Q: The target is a PadR family transcriptional regulator from Myxococcota.
Target sequence: MQDDLHKEASAWRSQLRKGTLELAVLLLLRRGRRYGLEIVDVLNEAGLGISEGSIYPLLSRLKAEKKVTTEWVQAEAGHAHKYYELTDHGRQTCSLLLEAWRDYVAAFDRLAGKKG
Starting nanobody, numbered sequentially along the chain: QVQLVESGGGSVQAGGSLRLSCAASGQTSILIVMGWFRQAPGKEREGVAALDTDDGGAYYADSVKGRFTVSLDNAKNTVYLQMNSLKPEDTALYYCAAISRGSFSLSDHGYFDYWGQGTQVTVSA

Co-folded model of the target and the binder:
Amino acid sequence: MQDDLHKEASAWRSQLRKGTLELAVLLLLRRGRRYGLEIVDVLNEAGLGISEGSIYPLLSRLKAEKKVTTEWVQAEAGHAHKYYELTDHGRQTCSLLLEAWRDYVAAFDRLAGKKG
Amino acid sequence: QVQLVESGGGSVQAGGSLRLSCAASGQTSILIVMGWFRQAPGKEREGVAALDTDDGGAYYADSVKGRFTVSLDNAKNTVYLQMNSLKPEDTALYYCAAISRGSFSLSDHGYFDYWGQGTQVTVSA
């Protein structure tokens, strides 16, 4: 019974992370351009638990939707990283999604009995 | 799950040309970089050329700049290596390689997750 509850909570967190990953990435890029592994590291440090397998398909989609642009930058020792930077469209998307998220959280807080 | 299959290897005299092909199959939409490595007998595997599958940006090892060209046919999910002005030093087993990450180095084959079986190129004096 305890194991079933932990599995249910884990599944819920996974769905929540999946549903909010775009907003999380846009918020991070709003602070500055980043490359994919850097994005994974920062989001994991924030407790969001994101894999490389999740991030790169999302980044490719964001580029296709013209929310980001990309540039390869050569680092030390001949390493290259593909950096992602928000476009104006990406910044507008980020703002709209963040407002929608704040409204959603406020609605849940009301259901949970928090005072306004 | 990506499979890479090379073709086009063979024997040629110094100064000649060859074109290698690498056909990708499976979940090819996850690939961000495709490229070529080579390994001569008794030597370490070294990067030759790589290309971003989205914007076509190409990168070359110094030893092949100006002689080799990497290109992509998106419709066929196939990357090519055009090798001109071949030298005996270019003799090696040539591997196609790919990654699904946005970071790589031609100096570090460890960045590449997917590998072909290799195709032999032999350049005689």
């Amino acid at each position: 019974m305890q194991d079933d509850l932990h599995k249910e909570a884990s599944a819920w967190r996974s769905q929540l992370r999946k549903g909010t990953l775009e907003l999380a990435v846009l918020l991070l890029l709003r602070r500055g351009r980043r490359y994919g592994l850097e994005i994974v590291d920062v989001l994991n440090e924030a407790g969001l638990g994101i894999s490389e397998g999740s991030i790169y398909p999302l980044l490719s989609r964001l580029k296709a939707e013209k929310k980001v642009t990309t540039e390869w930058v050569q680092a030390e020792a001949g390493h290259a990283h593909k950096y992602y930077e928000l476009t104006d469209h990406g910044r507008q998307t980020c703002s709209l999604l963040l407002e929608a998220w704040r409204d959603y959280v406020a609605a849940f807080d009301r259901l949970a009995g928090k005072k306004g | 799950q990506v499979q890479l299959v090379e073709s086009g290897g063979g024997s040629v005299q110094a100064g000649g040309s060859l074109r290698l092909s690498c056909a990708a199959s499976g979940q090819t939409s996850i690939l961000i970089v495709m490229g070529w490595f080579r390994q001569a007998p008794g030597k370490e595997r070294e990067g030759v050329a790589a290309l971003d599958t989205d914007d076509g940006g190409a990168y070359y090892a110094d030893s092949v700049k100006g002689r080799f060209t990497v290109s992509l046919d998106n419709a066929k999910n196939t990357v090519y290596l055009q090798m001109n002005s071949l030298k005996p030093e270019d003799t090696a087993l040539y591997y196609c390689a790919a990654i699904s990450r946005g970071s790589f180095s031609l100096s570090d084959h460890g960045y590449f997750d997917y590998w072909g079986q290799g195709t032999q190129v032999t350049v005689s004096a």

A: Every structure and outcome here comes from computational prediction, and none from measurement.

Q: The first round makes S100->T and G102->L in the binder's CDR3. S100 grazes target Y56, while G102's backbone hydrogen-bonds to target Y56 and K82. What happens?

A: The pair is predicted to diminish binding, and no reliable pose emerges. Leucine may be too large where the backbones meet, though the mutations are not separated.

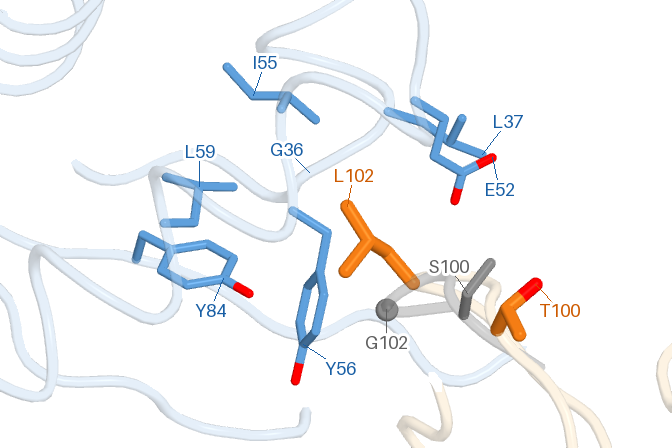
G102->L and S100->T near target E52, Y56 and Y84, with old side chains gray, new ones orange and target residues blue. The close-ups each come from a single predicted structure, whose polar contacts are dashed; the text goes by what most predictions agree on, which may be fewer bonds.

Q: What about Y59->L in CDR2, where the tyrosine rests against target W72?

A: Predicted affinity rises, and this becomes the running best. L59 has no consistent contact with the target here, so the contacts leave the gain unexplained.

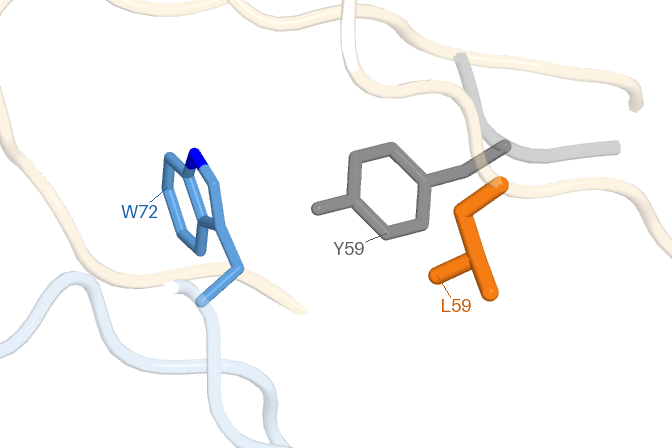
Y59->L beside target W72.

Q: Next come D52->Y in CDR2 and R101->T in CDR3. D52 lies against target W72, hydrogen-bonds to it and forms a salt bridge with K82. R101 leans on target L37 and Y56.

A: The predicted effect is strongly negative, with no dependable placement of the binder. Tyrosine removes aspartate's charge and adds bulk, which may disrupt that site, but R101->T could contribute.

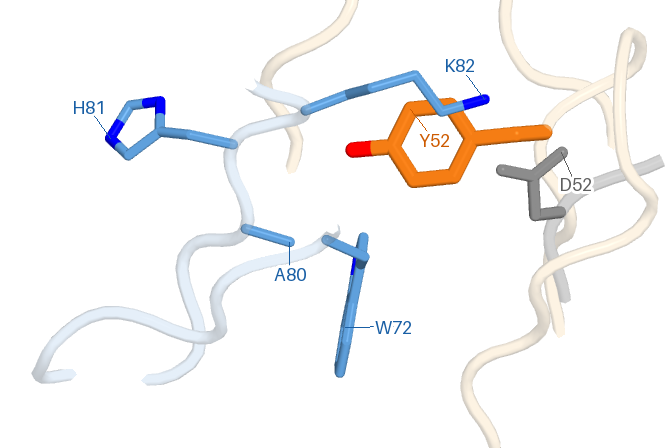
D52->Y with target W72, A80, H81 and K82.

Q: How do G57->F in CDR2 and S100->H in CDR3 fare? G57 has no regular target contact, and S100 only brushes target Y56.

A: They are predicted to be advantageous, and both are kept. F57 settles against target W72 and A80, plausibly covering exposed nonpolar surface. H100 lightly touches target E52 and Y56, and binder R101 gains a salt bridge with E52. This round alone cannot divide the credit.

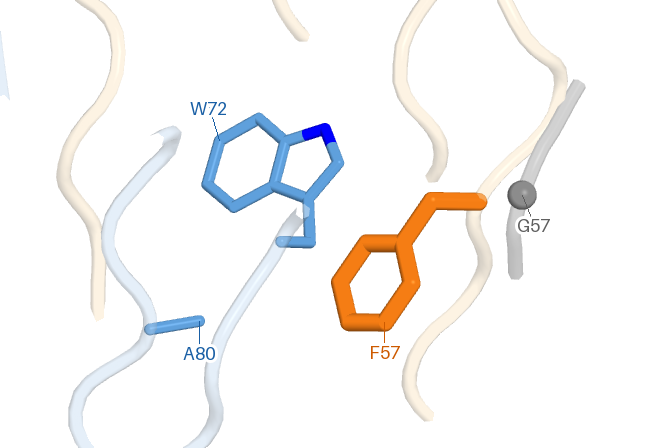
G57->F with target W72 and A80.

Q: And D52->E with S103->Y? D52 engages target W72 and K82, and S103, in CDR3, hydrogen-bonds to target H81.

A: By the model, this design is much less likely to bind, and its pose is uncertain. Glutamate preserves the charge, so either its extra length or the tyrosine's bulk may be the trouble.

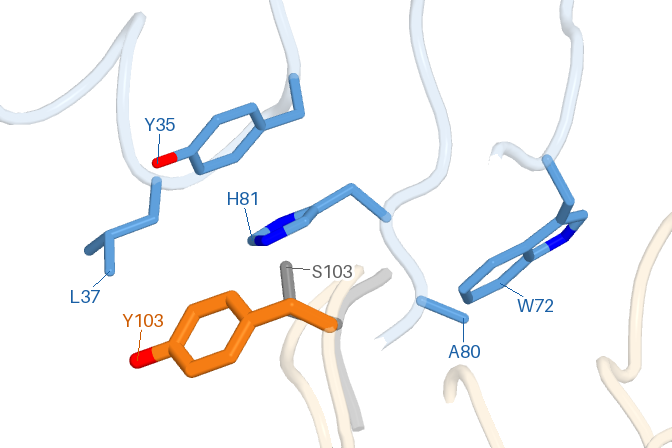
S103->Y among target Y35, L37 and H81.

Q: Suppose V33->M in CDR1 accompanies S103->W. The valine touches target W72, and the serine has its bond to target H81.

A: Predicted affinity falls sharply, and the binder finds no convincing position. Both side chains grow, so crowding at either site is plausible.

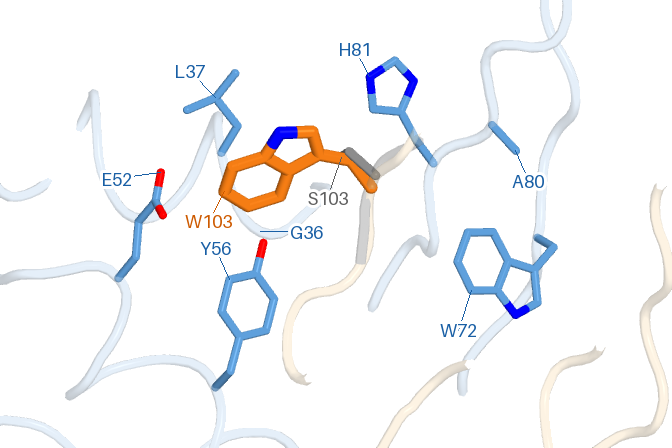
S103->W near target L37, W72 and H81.

Q: The next round pairs D55->E in CDR2 with R101->V. D55 skims target K63, T70, W72 and K82. R101 contacts target L37 and Y56 and forms a salt bridge with E52.

A: This is predicted to boost binding, and both mutations join the running best. E55 makes a salt bridge with target K63 and a hydrogen bond to T70, probably thanks to its longer reach. V101 gives up the salt bridge but nestles against target L37, E52 and Y56. The bridge to target K82 passes from binder D52 to D54. Either mutation could carry the gain.

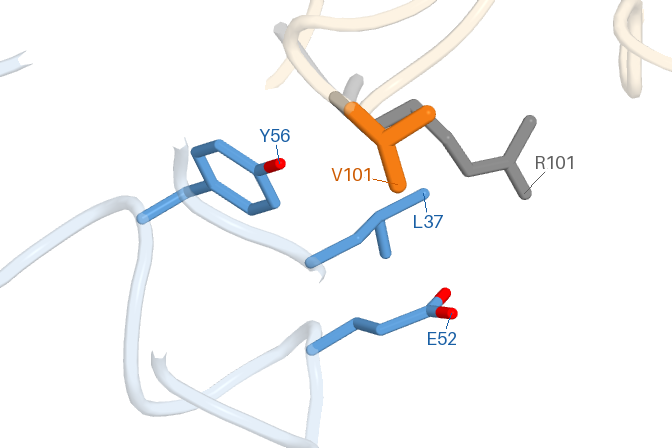
R101->V with target L37, E52 and Y56.

Q: What of S103->Y and Y111->L, both in CDR3? S103 touches and hydrogen-bonds to target H81, and Y111 lies against target H79.

A: Together they are predicted to be very damaging. Y103 hydrogen-bonds to target H79 and contacts H79 and H81, but L111 loses hold of the target. Binder H100 also loses a hydrogen bond to target E52, and V101 leaves target L37. The loop may be shifting to accommodate the tyrosine, or missing its support from Y111.

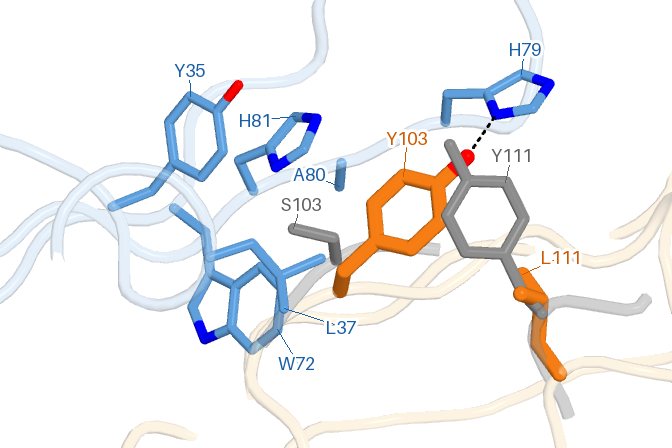
S103->Y and Y111->L around target H79 and H81.

Q: What does L59->Y do? In the running best, the leucine contacts target Q74.

A: Predicted affinity drops steeply. Y59 touches target Q74 and A80, and binder D52 regains its bridge to target K82, but binder F57 loses contact with A80. The two rings may compete for space, although leucine was already favored before F57 arrived, so that cannot be the whole explanation.

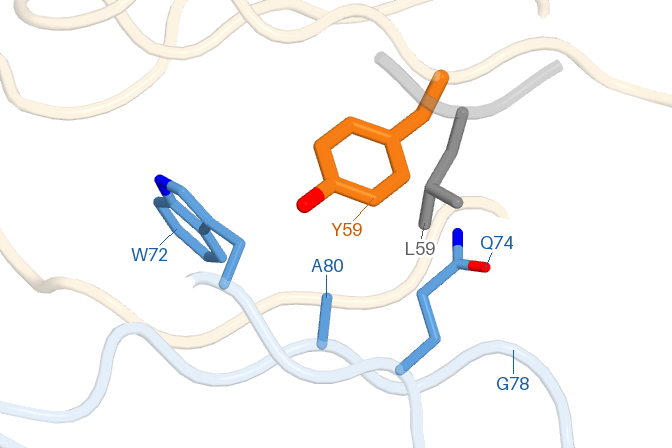
L59->Y near target W72, Q74 and A80.

Q: Now take D52->W and F57->Y. D52 touches and hydrogen-bonds to target W72, and F57 covers target W72 and A80.

A: The predicted effect is heavily negative, and no trustworthy complex forms. Tryptophan probably overfills the aspartate's site, though the added hydroxyl at 57 is not assessed separately.

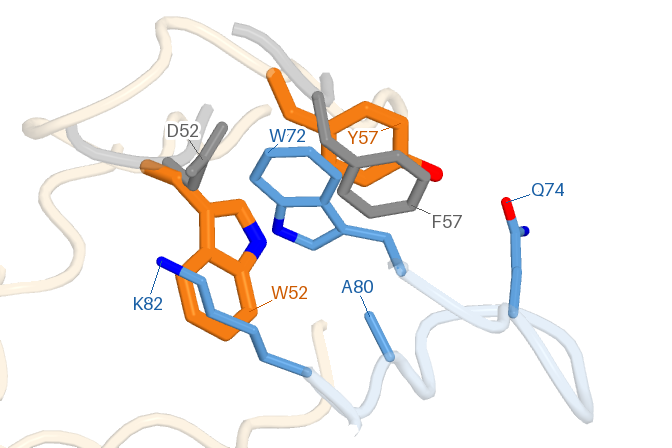
D52->W and F57->Y with target W72, A80 and K82.

Q: How about L59->I with S105->T in CDR3? L59 sits against target Q74, and S105 against target H79.

A: These are predicted to be tolerated, with essentially no change, so the running best stays. Both contacts persist, and T105 adds a hydrogen bond to the backbone of target G78. Similar side chains seem to do similar jobs, and the extra bond brings no evident net benefit.

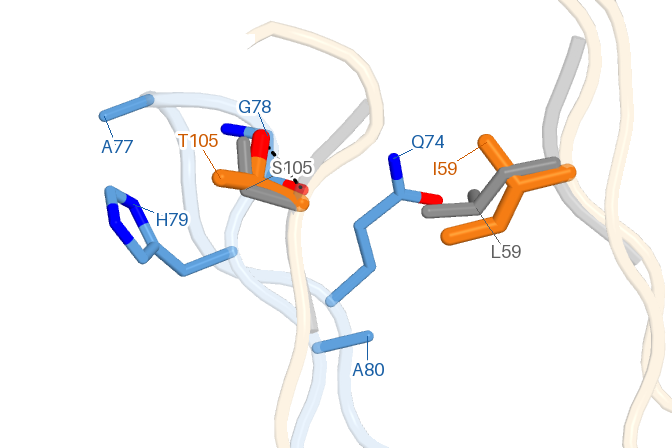
S105->T and L59->I with target Q74, G78 and H79.

Q: And L59->I with G102->Y? The leucine touches target Q74, and the glycine's backbone bonds to target Y56 and K82.

A: The model makes binding far less likely and cannot place the binder with confidence. Since I59 was tolerated alongside T105, suspicion falls on Y102, whose ring may prevent the close approach those backbone bonds need.

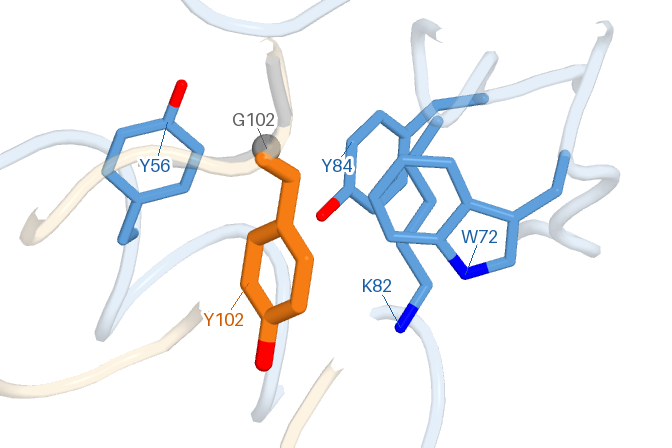
G102->Y among target Y56, W72, K82 and Y84.

Q: What does F57->G do by itself, removing the ring that lies on target W72 and A80?

A: It is predicted to diminish binding. G57 makes no lasting contact, while target K82 trades its bridge with binder D54 for bridges with D52 and E55. This single mutation shows that phenylalanine contributes in the model, probably by burying nonpolar surface.

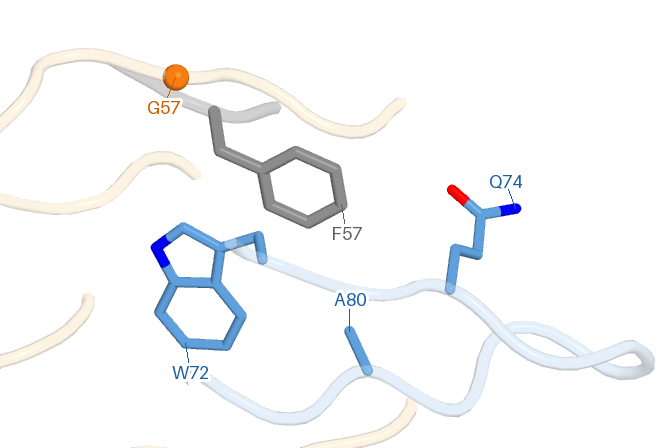
F57->G beside target W72 and A80.

Q: This round changes CDR3 with I99->T, G102->A and D113->G. Neither I99 nor D113 regularly meets the target, and G102 has its backbone bonds to target Y56 and K82.

A: The predicted effect is positive, and all three are carried forward. A102 preserves both bonds and adds contact with target Y56, W72 and K82, while binder E55 gains a bridge to K82. A methyl group may fill a space too small for leucine or tyrosine. T99 and G113 remain out of contact but could affect the loop's shape, so alanine cannot take sole credit.

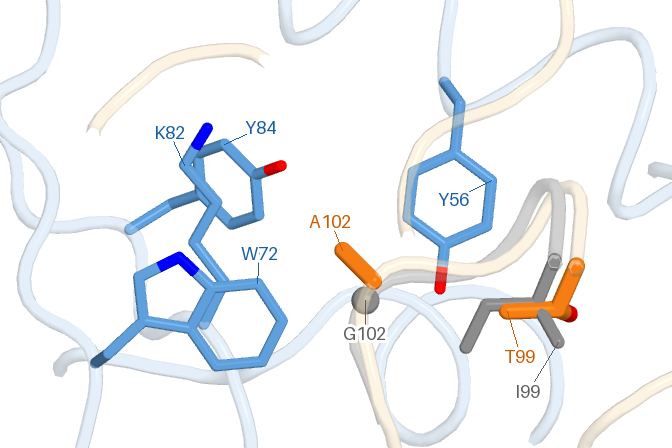
G102->A and I99->T, with target Y56, W72, K82 and Y84.

Q: What happens with D52->Y and S105->Y? D52 contacts and hydrogen-bonds to target W72, and S105 rests on target H79.

A: They are predicted to be severely damaging, leaving no credible pose, and are not kept. Every replacement of D52 has had this result, which suggests a snug site, although each came with another mutation.

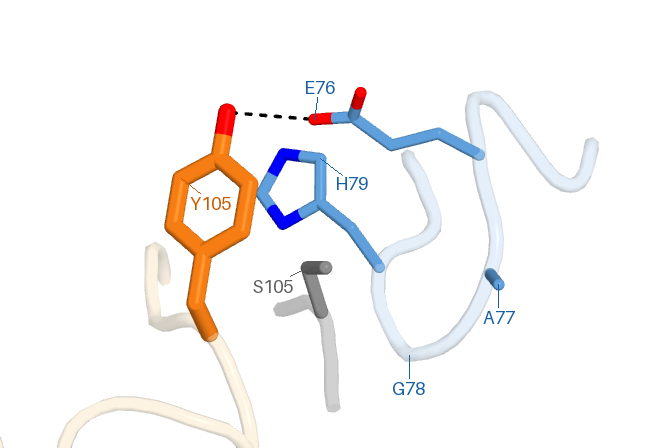
S105->Y near target A77, G78 and H79.

Q: Which design is best overall?

A: The one carrying D55->E, G57->F, Y59->L, I99->T, S100->H, R101->V, G102->A and D113->G. It has a confidently modelled interface and is predicted to bind much better than the start.
Its sequence: QVQLVESGGGSVQAGGSLRLSCAASGQTSILIVMGWFRQAPGKEREGVAALDTDEGFALYADSVKGRFTVSLDNAKNTVYLQMNSLKPEDTALYYCAATHVASFSLSDHGYFGYWGQGTQVTVSA

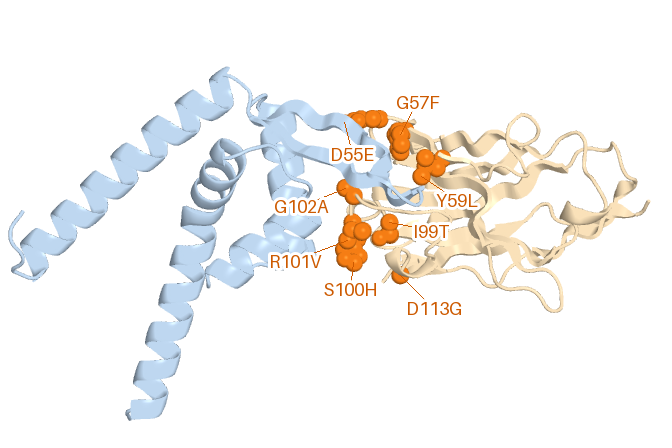
The final complex, with the target pale blue, the binder pale orange and side chains that differ from the start as orange spheres.

Q: What does this target want from a binder?

A: The predictions favor surrounding target W72 with binder V33, D52, F57, A102 and F104. The two phenylalanines also cover target A80, and aspartate at 52 supplies a hydrogen bond to W72. Acidic side chains at binder 54 and 55 suit target K63 and K82, with glutamate at 55 also reaching T70. Binder 59, beside target Q74, prefers leucine, with isoleucine apparently tolerated.

In CDR3, the favored design bonds its backbone at 102 and 104 to the backbone of target K82 and A80, with only a small side chain at 102. Binder S103 meets target H81, while Y111 and a serine or threonine at 105 meet H79. Binder I32 and V101 cover target Y56, and H100 bonds to target E52.

The predictions argue against tyrosine at binder 59 and glycine at 57, each assessed alone. They also disfavor replacing D52, bulky residues at 102 and large rings at 103, though that evidence comes from combined mutations.